The target is a cystatin-like fold lipoprotein from an unclassified Halobacillus.

Target sequence: MKKWLVLVLLGALALGACSPSYDQEIEEVIEKENKSLQEPGVKKDIETLEREDAQIAVYEDGKYIKIAYMIRSDHEADSLYESSDNGYEINASNDLKKQLNSMEPDYTENMEDS

Starting nanobody, numbered sequentially along the chain: QVQLQESGGGLVQAGGSLRLSCAASGRSISTFGMGWFRQAPGKEREFVATVNADGGMTVYADFVKGRFTLSRDNAKNMVYLQMNSLKPEDTAVYYCGASESPNPVDDEDDVDYWGQGTQVTVSS

Folding the sequences together gives this model.
């Protein structure tokens, strides 16, 4: 029995079946967005944002994460996060938002338009 | 007191683009929720887009469908609305609104200060 063949098959499946995983990064961004949603006076129809309800795009190997979601039935919110030494933080740069609109994301999830 | 002045409106053909500006004076808008509303002839004023005070959350009306981008520059006391892929249905007077609350302002009843409006006309 060749242990080497088993490792090659697992390696091939990992390469063929997996896109880069950003699960931890996305969960952090969703958590931080939920803290913003819980601020007093924020108008919303949702109690919490669930990951499955957010459109998510990851850029530059996790450096930037954009999310968009229906905060109310007829209103869509979006937010941009940037990775730093202290985790993800909101980034409001207009230049960065324009820049990302012309880039191909590394990973997307729940996107409705392509 | 805050004074708001819109600019950048005009006549454009369908499919064209315009960039609206809202200049604030009197006070810094850095702690204010800011928004754009519009009113077409014979219709009620309707929400278009809003952004919270630090710029981290932007909210759009569903009819925008990715065509408009709201931004703010607190250092310049400015708010902008980039409007792309304009349609004749976008013809309206566009108003900048400010709320003393830092939250996104998507309800005109929560607006504390209004600009005078700028006309946008999209011809077919």
């Amino acid at each position: 029995m060749k242990k080497w063949l088993v490792l090659v098959l697992l390696g091939a499946l990992a390469l063929g079946a997996c896109s880069p995983s950003y699960d931890q990064e996305i969960e952090e961004v969703i958590e931080k967005e939920n803290k913003s949603l819980q601020e007093p006076g924020v108008k919303k129809d949702i109690e919490t944002l669930e990951r499955e309800d957010a459109q998510i795009a990851v850029y530059e190997d996790g450096k930037y994460i954009k999310i968009a979601y229906m905060i109310r039935s007829d209103h869509e919110a979006d937010s941009l996060y940037e990775s730093s030494d202290n985790g993800y933080e909101i980034n409001a740069s207009n230049d960065l938002k324009k820049q990302l609109n012309s880039m191909e994301p590394d990973y997307t999830e729940n996107m409705e338009d392509s | 007191q805050v004074q708001l002045q819109e600019s950048g409106g005009g006549l454009v053909q369908a499919g064209g683009s315009l960039r609206l500006s809202c200049a604030a004076s009197g006070r810094s808008i850095s702690t204010f929720g800011m928004g754009w509303f519009r009113q077409a002839p014979g219709k009620e004023r309707e929400f278009v887009a809003t952004v919270n005070a630090d710029g981290g959350m932007t909210v759009y009306a569903d009819f925008v469908k990715g065509r408009f981008t709201l931004s703010r520059d607190n250092a310049k006391n400015m708010v902008y609305l980039q409007m792309n892929s304009l349609k004749p249905e976008d013809t309206a007077v566009y108003y900048c609104g400010a709320s003393e609350s830092p939250n996104p302002v998507d309800d005109e009843d929560d607006v504390d200060y209004w600009g005078q409006g700028t006309q946008v006309t999209v011809s077919s």

Every structure and outcome here is a computed prediction, with no binding measurements behind it.

The first round's mutation, Gly55Val, seems in the model to help. In the binder's CDR2, Gly55 only grazes the target's Ala92 and Lys97, whereas valine rests against target Ile90, a plausibly favorable meeting of greasy side chains. Elsewhere, the binder's framework gains hydrogen bonds to target Lys97 and Asn94 while losing another to Asn94. Binder Asp106 trades a hydrogen bond with target His75 for a salt bridge with target Lys43. This variant becomes the incumbent.

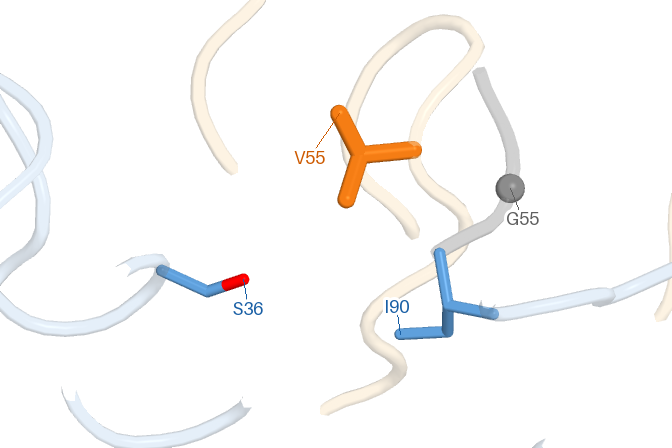
Gly55Val near target Ser36 and Ile90, with the old binder laid onto the new pose, the old side chain in gray, the new in orange and target residues in blue. Here and below, any dashes link polar atoms that lie close in one sampled model; only those that persist from model to model count as bonds in the text.

With Gly56Lys in place next door, the binder is predicted to bind far worse. Gly56 lightly brushes the target's Asp78, Ile90 and Ala92, and the lysine variant has no reliable placement. There may be little room here, or the loop may need a backbone shape that glycine adopts easily.

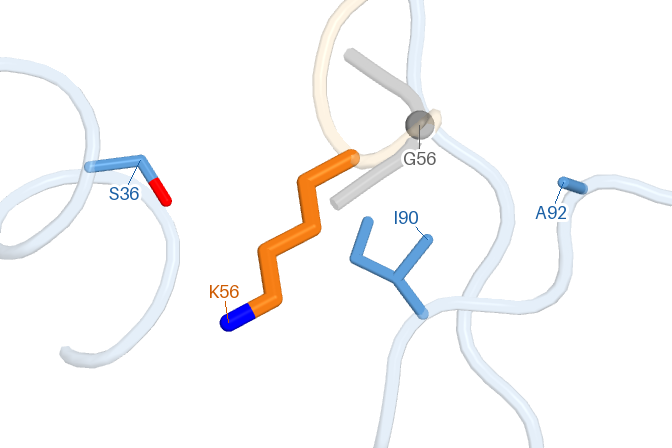
Gly56Lys with target Ser36, Ile90 and Ala92.

Setting Asp107Tyr against the incumbent gives a large predicted advantage to the incumbent. This CDR3 aspartate has only slight contact with target Lys43, yet tyrosine leaves the complex without a dependable pose. Losing so faint a contact explains little, so the ring's bulk may be the problem.

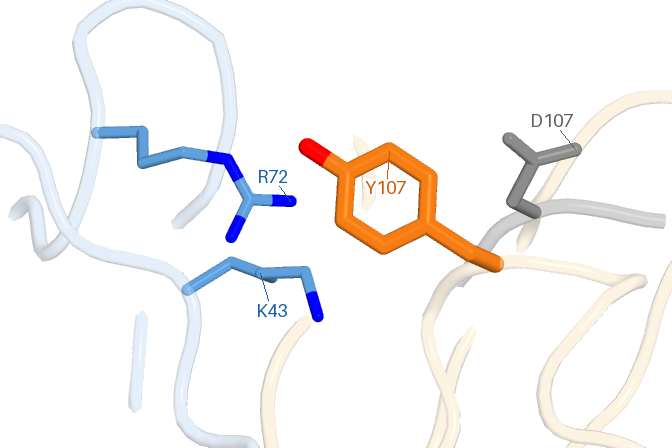
Asp107Tyr with target Lys43 and Arg72.

With Asp106Asn, predicted binding suffers. The binder's Asp106 forms salt bridges with the target's Lys43 and Arg72 and lies against its His75. Asparagine keeps the His75 contact and hydrogen-bonds to that residue and to the Lys43 backbone, but both salt bridges go, as do framework contacts with target Asp78 and Lys97. Because the two side chains are so alike in shape, the negative charge is probably what matters.

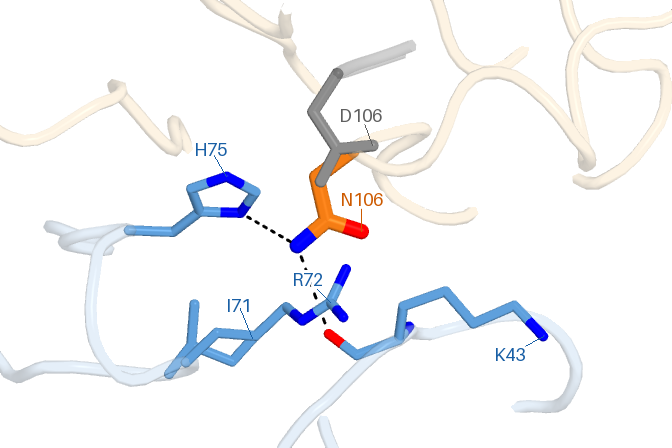
Asp106Asn with target Lys43, Ile71, Arg72 and His75.

Judged against the incumbent, the Met57Ser variant's modelled hold on the target is much looser. Met57, in CDR2, leans on Ser36 in a target helix, and with serine the model cannot settle on a binding mode. The short, polar side chain presumably cannot fill the space that methionine does.

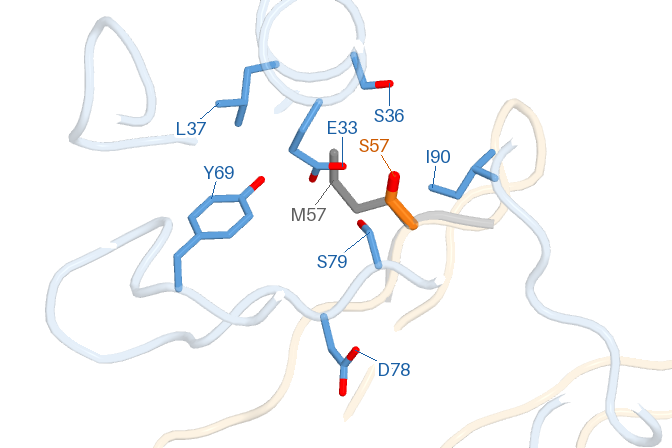
Met57Ser laid onto the earlier design's pose, with target residues including Ser36, Leu37, Tyr69 and Ile90.

The outcome of Gly56Pro is a predicted loss of binding. Glycine's light contacts with target Asp78, Ile90 and Ala92 give way to an uncertain pose. Proline is compact and uncharged, but it adds bulk and restricts the backbone, so either crowding or loop shape could again be responsible.

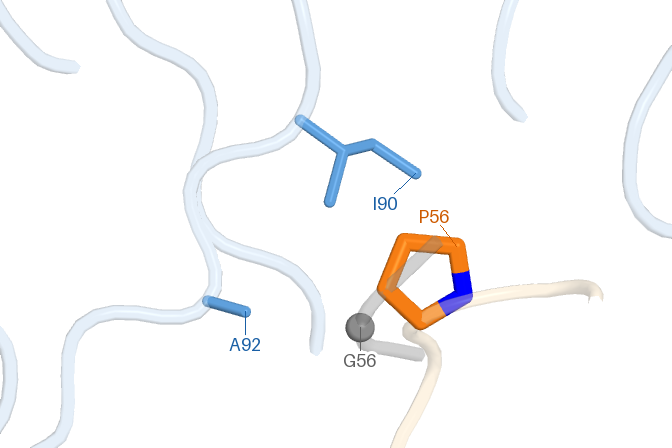
Gly56Pro with target Ile90 and Ala92.

The Asp107Ser mutation seems to do nothing to predicted binding. Serine skims target Lys43 just as aspartate does, while the binder's Asp106 shifts its close packing from target His75 to Lys43. The charge at 107 looks dispensable in this design, provided the replacement is small. The incumbent keeps its aspartate.

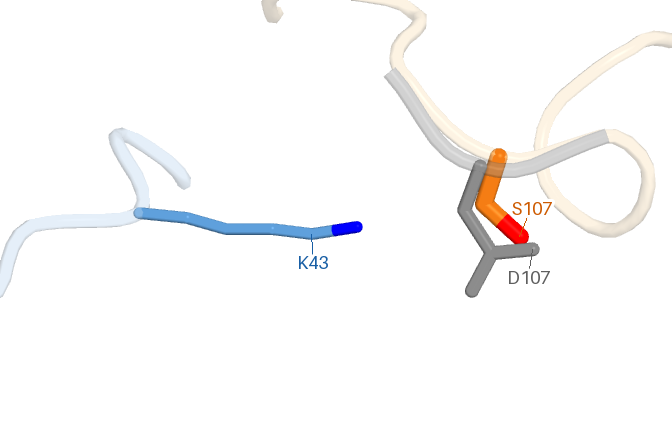
Asp107Ser with target Lys43.

Carrying Asp106His, the binder is expected to bind much more weakly. Aspartate's salt bridges to target Lys43 and Arg72 cannot be made by histidine, and no trustworthy pose emerges. Like asparagine, histidine lacks the negative charge, and its larger ring may account for the steeper decline.

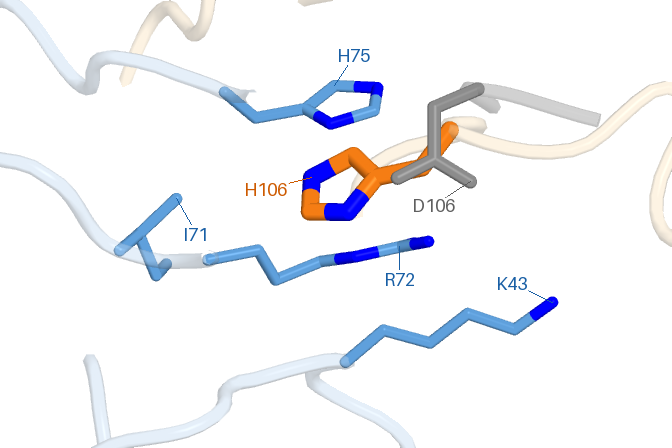
Asp106His with target Lys43, Ile71, Arg72 and His75.

Between Asn103Gly and the incumbent, the predicted advantage goes to the variant. Asn103, in CDR3, sits against target Gly41, while glycine merely brushes target Pro40. However, the binder's Pro104 now settles against target Val42, and its Asp106 regains a hydrogen bond to target His75. Removing the side chain may let the loop seat its other residues better. Gly103 joins Val55 in the new incumbent.

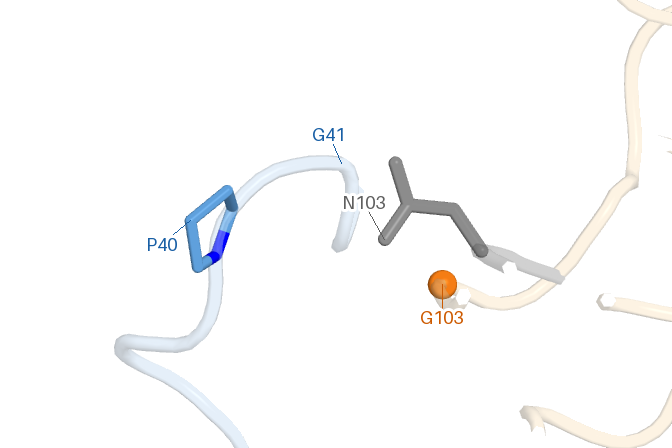
Asn103Gly with target Pro40 and Gly41.

As for Gly56Leu, computed binding suffers badly. Glycine sits at the edge of contact with target Ile90 and Ala92, and leucine yields no credible pose. A hydrophobic side chain might seem suited to those neighbors, but the result suggests that space or backbone freedom counts for more.

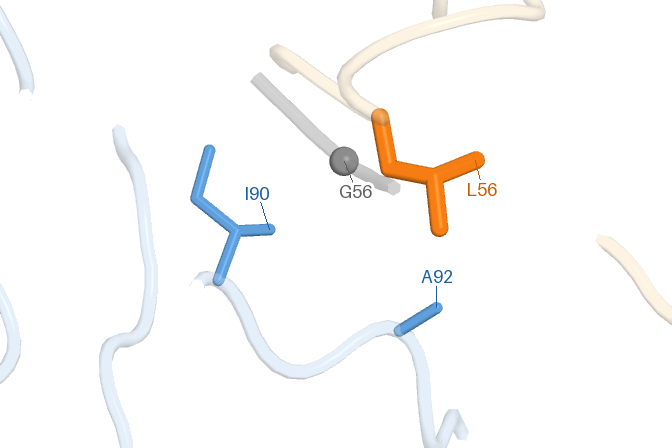
Gly56Leu with target Ile90 and Ala92.

Compared with the incumbent, the Val55Arg variant has a looser predicted grip. In the current pose, valine lightly contacts the target's Ile90, Asn91 and Ala92, whereas arginine presses against Ala92. New hydrogen bonds reach target Ser79 and Asn94, but the framework loses its earlier contacts with target Asp78, Lys97 and Asn94. The binder's Asp54 also comes near target Glu39, another negative charge. The long, charged side chain seems to shift the interface unfavorably.

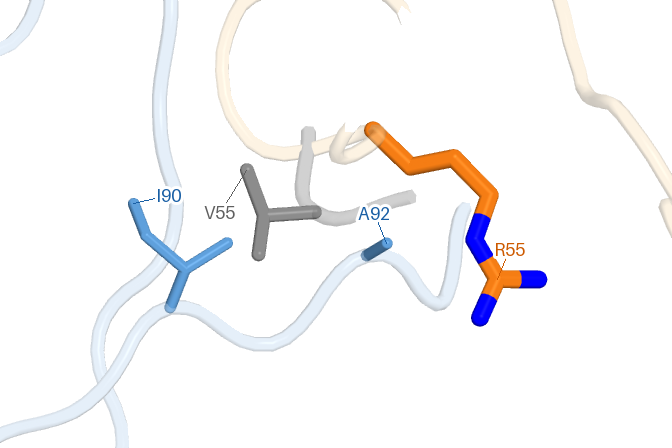
Val55Arg with target Ile90 and Ala92.

The computed result of Asp107Phe is a loss of binding. In this incumbent, Asp107 makes a salt bridge with target Lys43. Phenylalanine instead lies against target Lys43 and Arg72, and the binder's Asp106 loses its own bridge to Lys43. CDR2 gains contacts with target Leu37 and Ile71, but its Asp54 again approaches target Glu39. Together with tyrosine and serine, this suggests that a bulky ring disturbs the charged cluster.

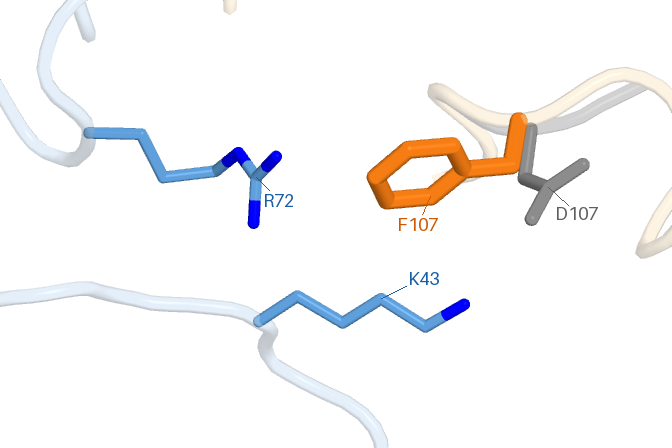
Asp107Phe with target Lys43 and Arg72.

The Pro104Ile mutation seems to hurt greatly in the model. The binder's proline nestles against target Val42, while the isoleucine variant cannot be placed with confidence. Both residues are hydrophobic, so proline's contribution may lie in its ring holding CDR3 in shape.

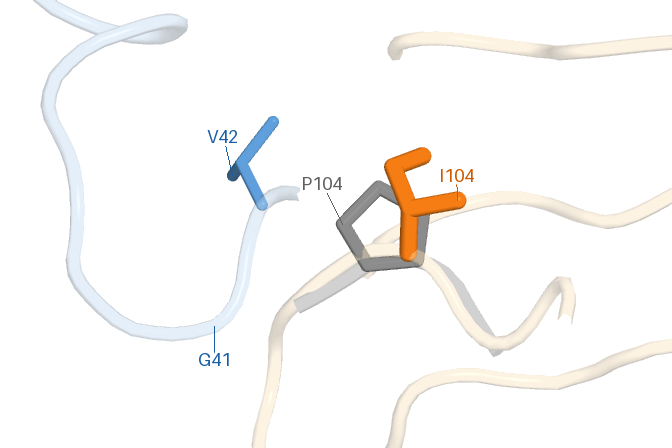
Pro104Ile with target Gly41 and Val42.

With Gly56Asp, the binder's expected affinity is far lower. Glycine's faint contacts with target Ile90 and Ala92 are again replaced by an unresolved pose. Positive, negative, hydrophobic and cyclic side chains have all fared worse here, which points to a need for glycine's small size or backbone freedom.

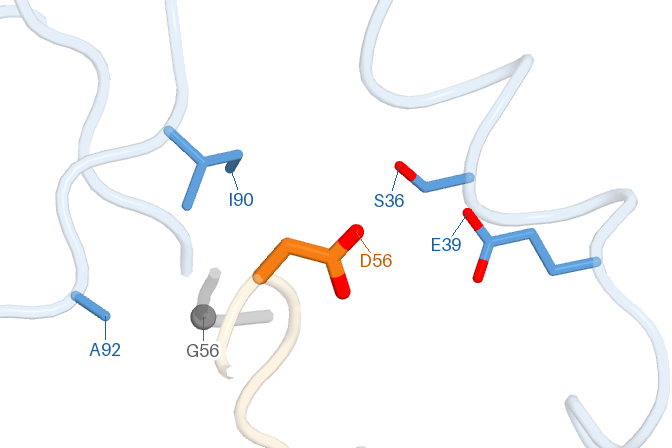
Gly56Asp with target Ser36, Glu39, Ile90 and Ala92.

Weighing Asp110Glu against the incumbent, the prediction favors the variant. Both acids at this CDR3 position form a salt bridge with target Lys43, and the binder's framework Arg19 gains a hydrogen bond to target Asn94. Glutamate's extra carbon may let it keep the bridge while the binder settles differently, though the contacts do not establish this. Glu110 is carried forward.

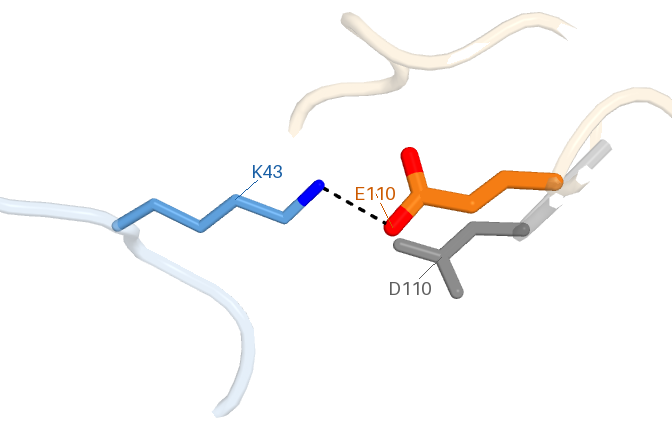
Asp110Glu with target Lys43.

Tried on this new incumbent, Pro104Ile gives a much looser modelled hold. Proline's close contact with target Val42 dwindles to isoleucine's glancing ones with target Gly41 and Val42. This agrees with the earlier round and supports a role for proline's shape.

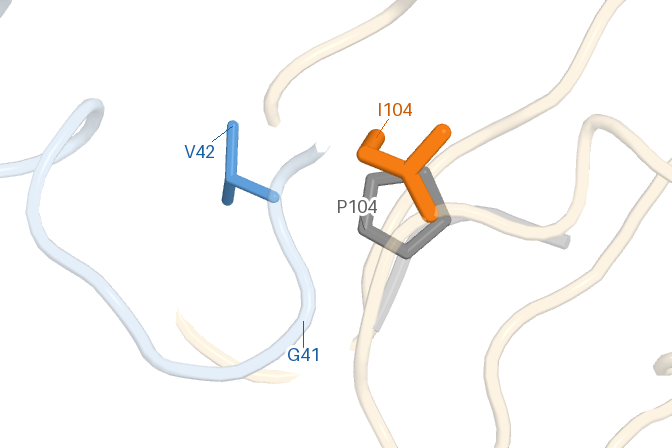
Pro104Ile in the Glu110 design, with target Gly41 and Val42.

The best design overall is Gly55Val+Asn103Gly+Asp110Glu. It is predicted to bind far better than the starting nanobody, with moderate confidence in the modelled interface.

Final sequence: QVQLQESGGGLVQAGGSLRLSCAASGRSISTFGMGWFRQAPGKEREFVATVNADVGMTVYADFVKGRFTLSRDNAKNMVYLQMNSLKPEDTAVYYCGASESPGPVDDEDEVDYWGQGTQVTVSS

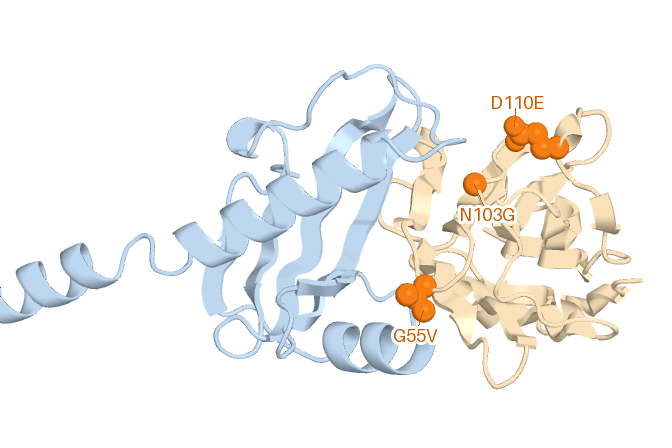
The final complex, with the target in pale blue, the binder in pale orange and the side chains at mutated positions 55, 103 and 110 as orange spheres.

The predictions favor a binder that meets the target's Lys43 and Arg72 with acidic side chains: aspartate at binder position 106, which bridges both, and glutamate at 110, which reaches Lys43. Elsewhere in CDR3, they favor glycine at 103, proline at 104 against target Val42, and a small residue such as aspartate or serine at 107. In CDR2, they favor compact, hydrophobic valine at 55 near target Ile90, glycine at 56, and methionine at 57 against target Ser36 and Ala77.

The rest of the modelled interface is untested by mutation. The binder's Thr58, Tyr60 and Asp62 pair backbone to backbone with the target's Asp78, Glu76 and Asp74. Binder Phe47 and Val59 cover target His75, and further framework residues meet target Asn94 and Lys97.

The changes to avoid, on these predictions, are any side chain at binder position 56, loss of the charge at 106, aromatic rings at 107, a long charged residue at 55, shortening Met57 and replacing Pro104.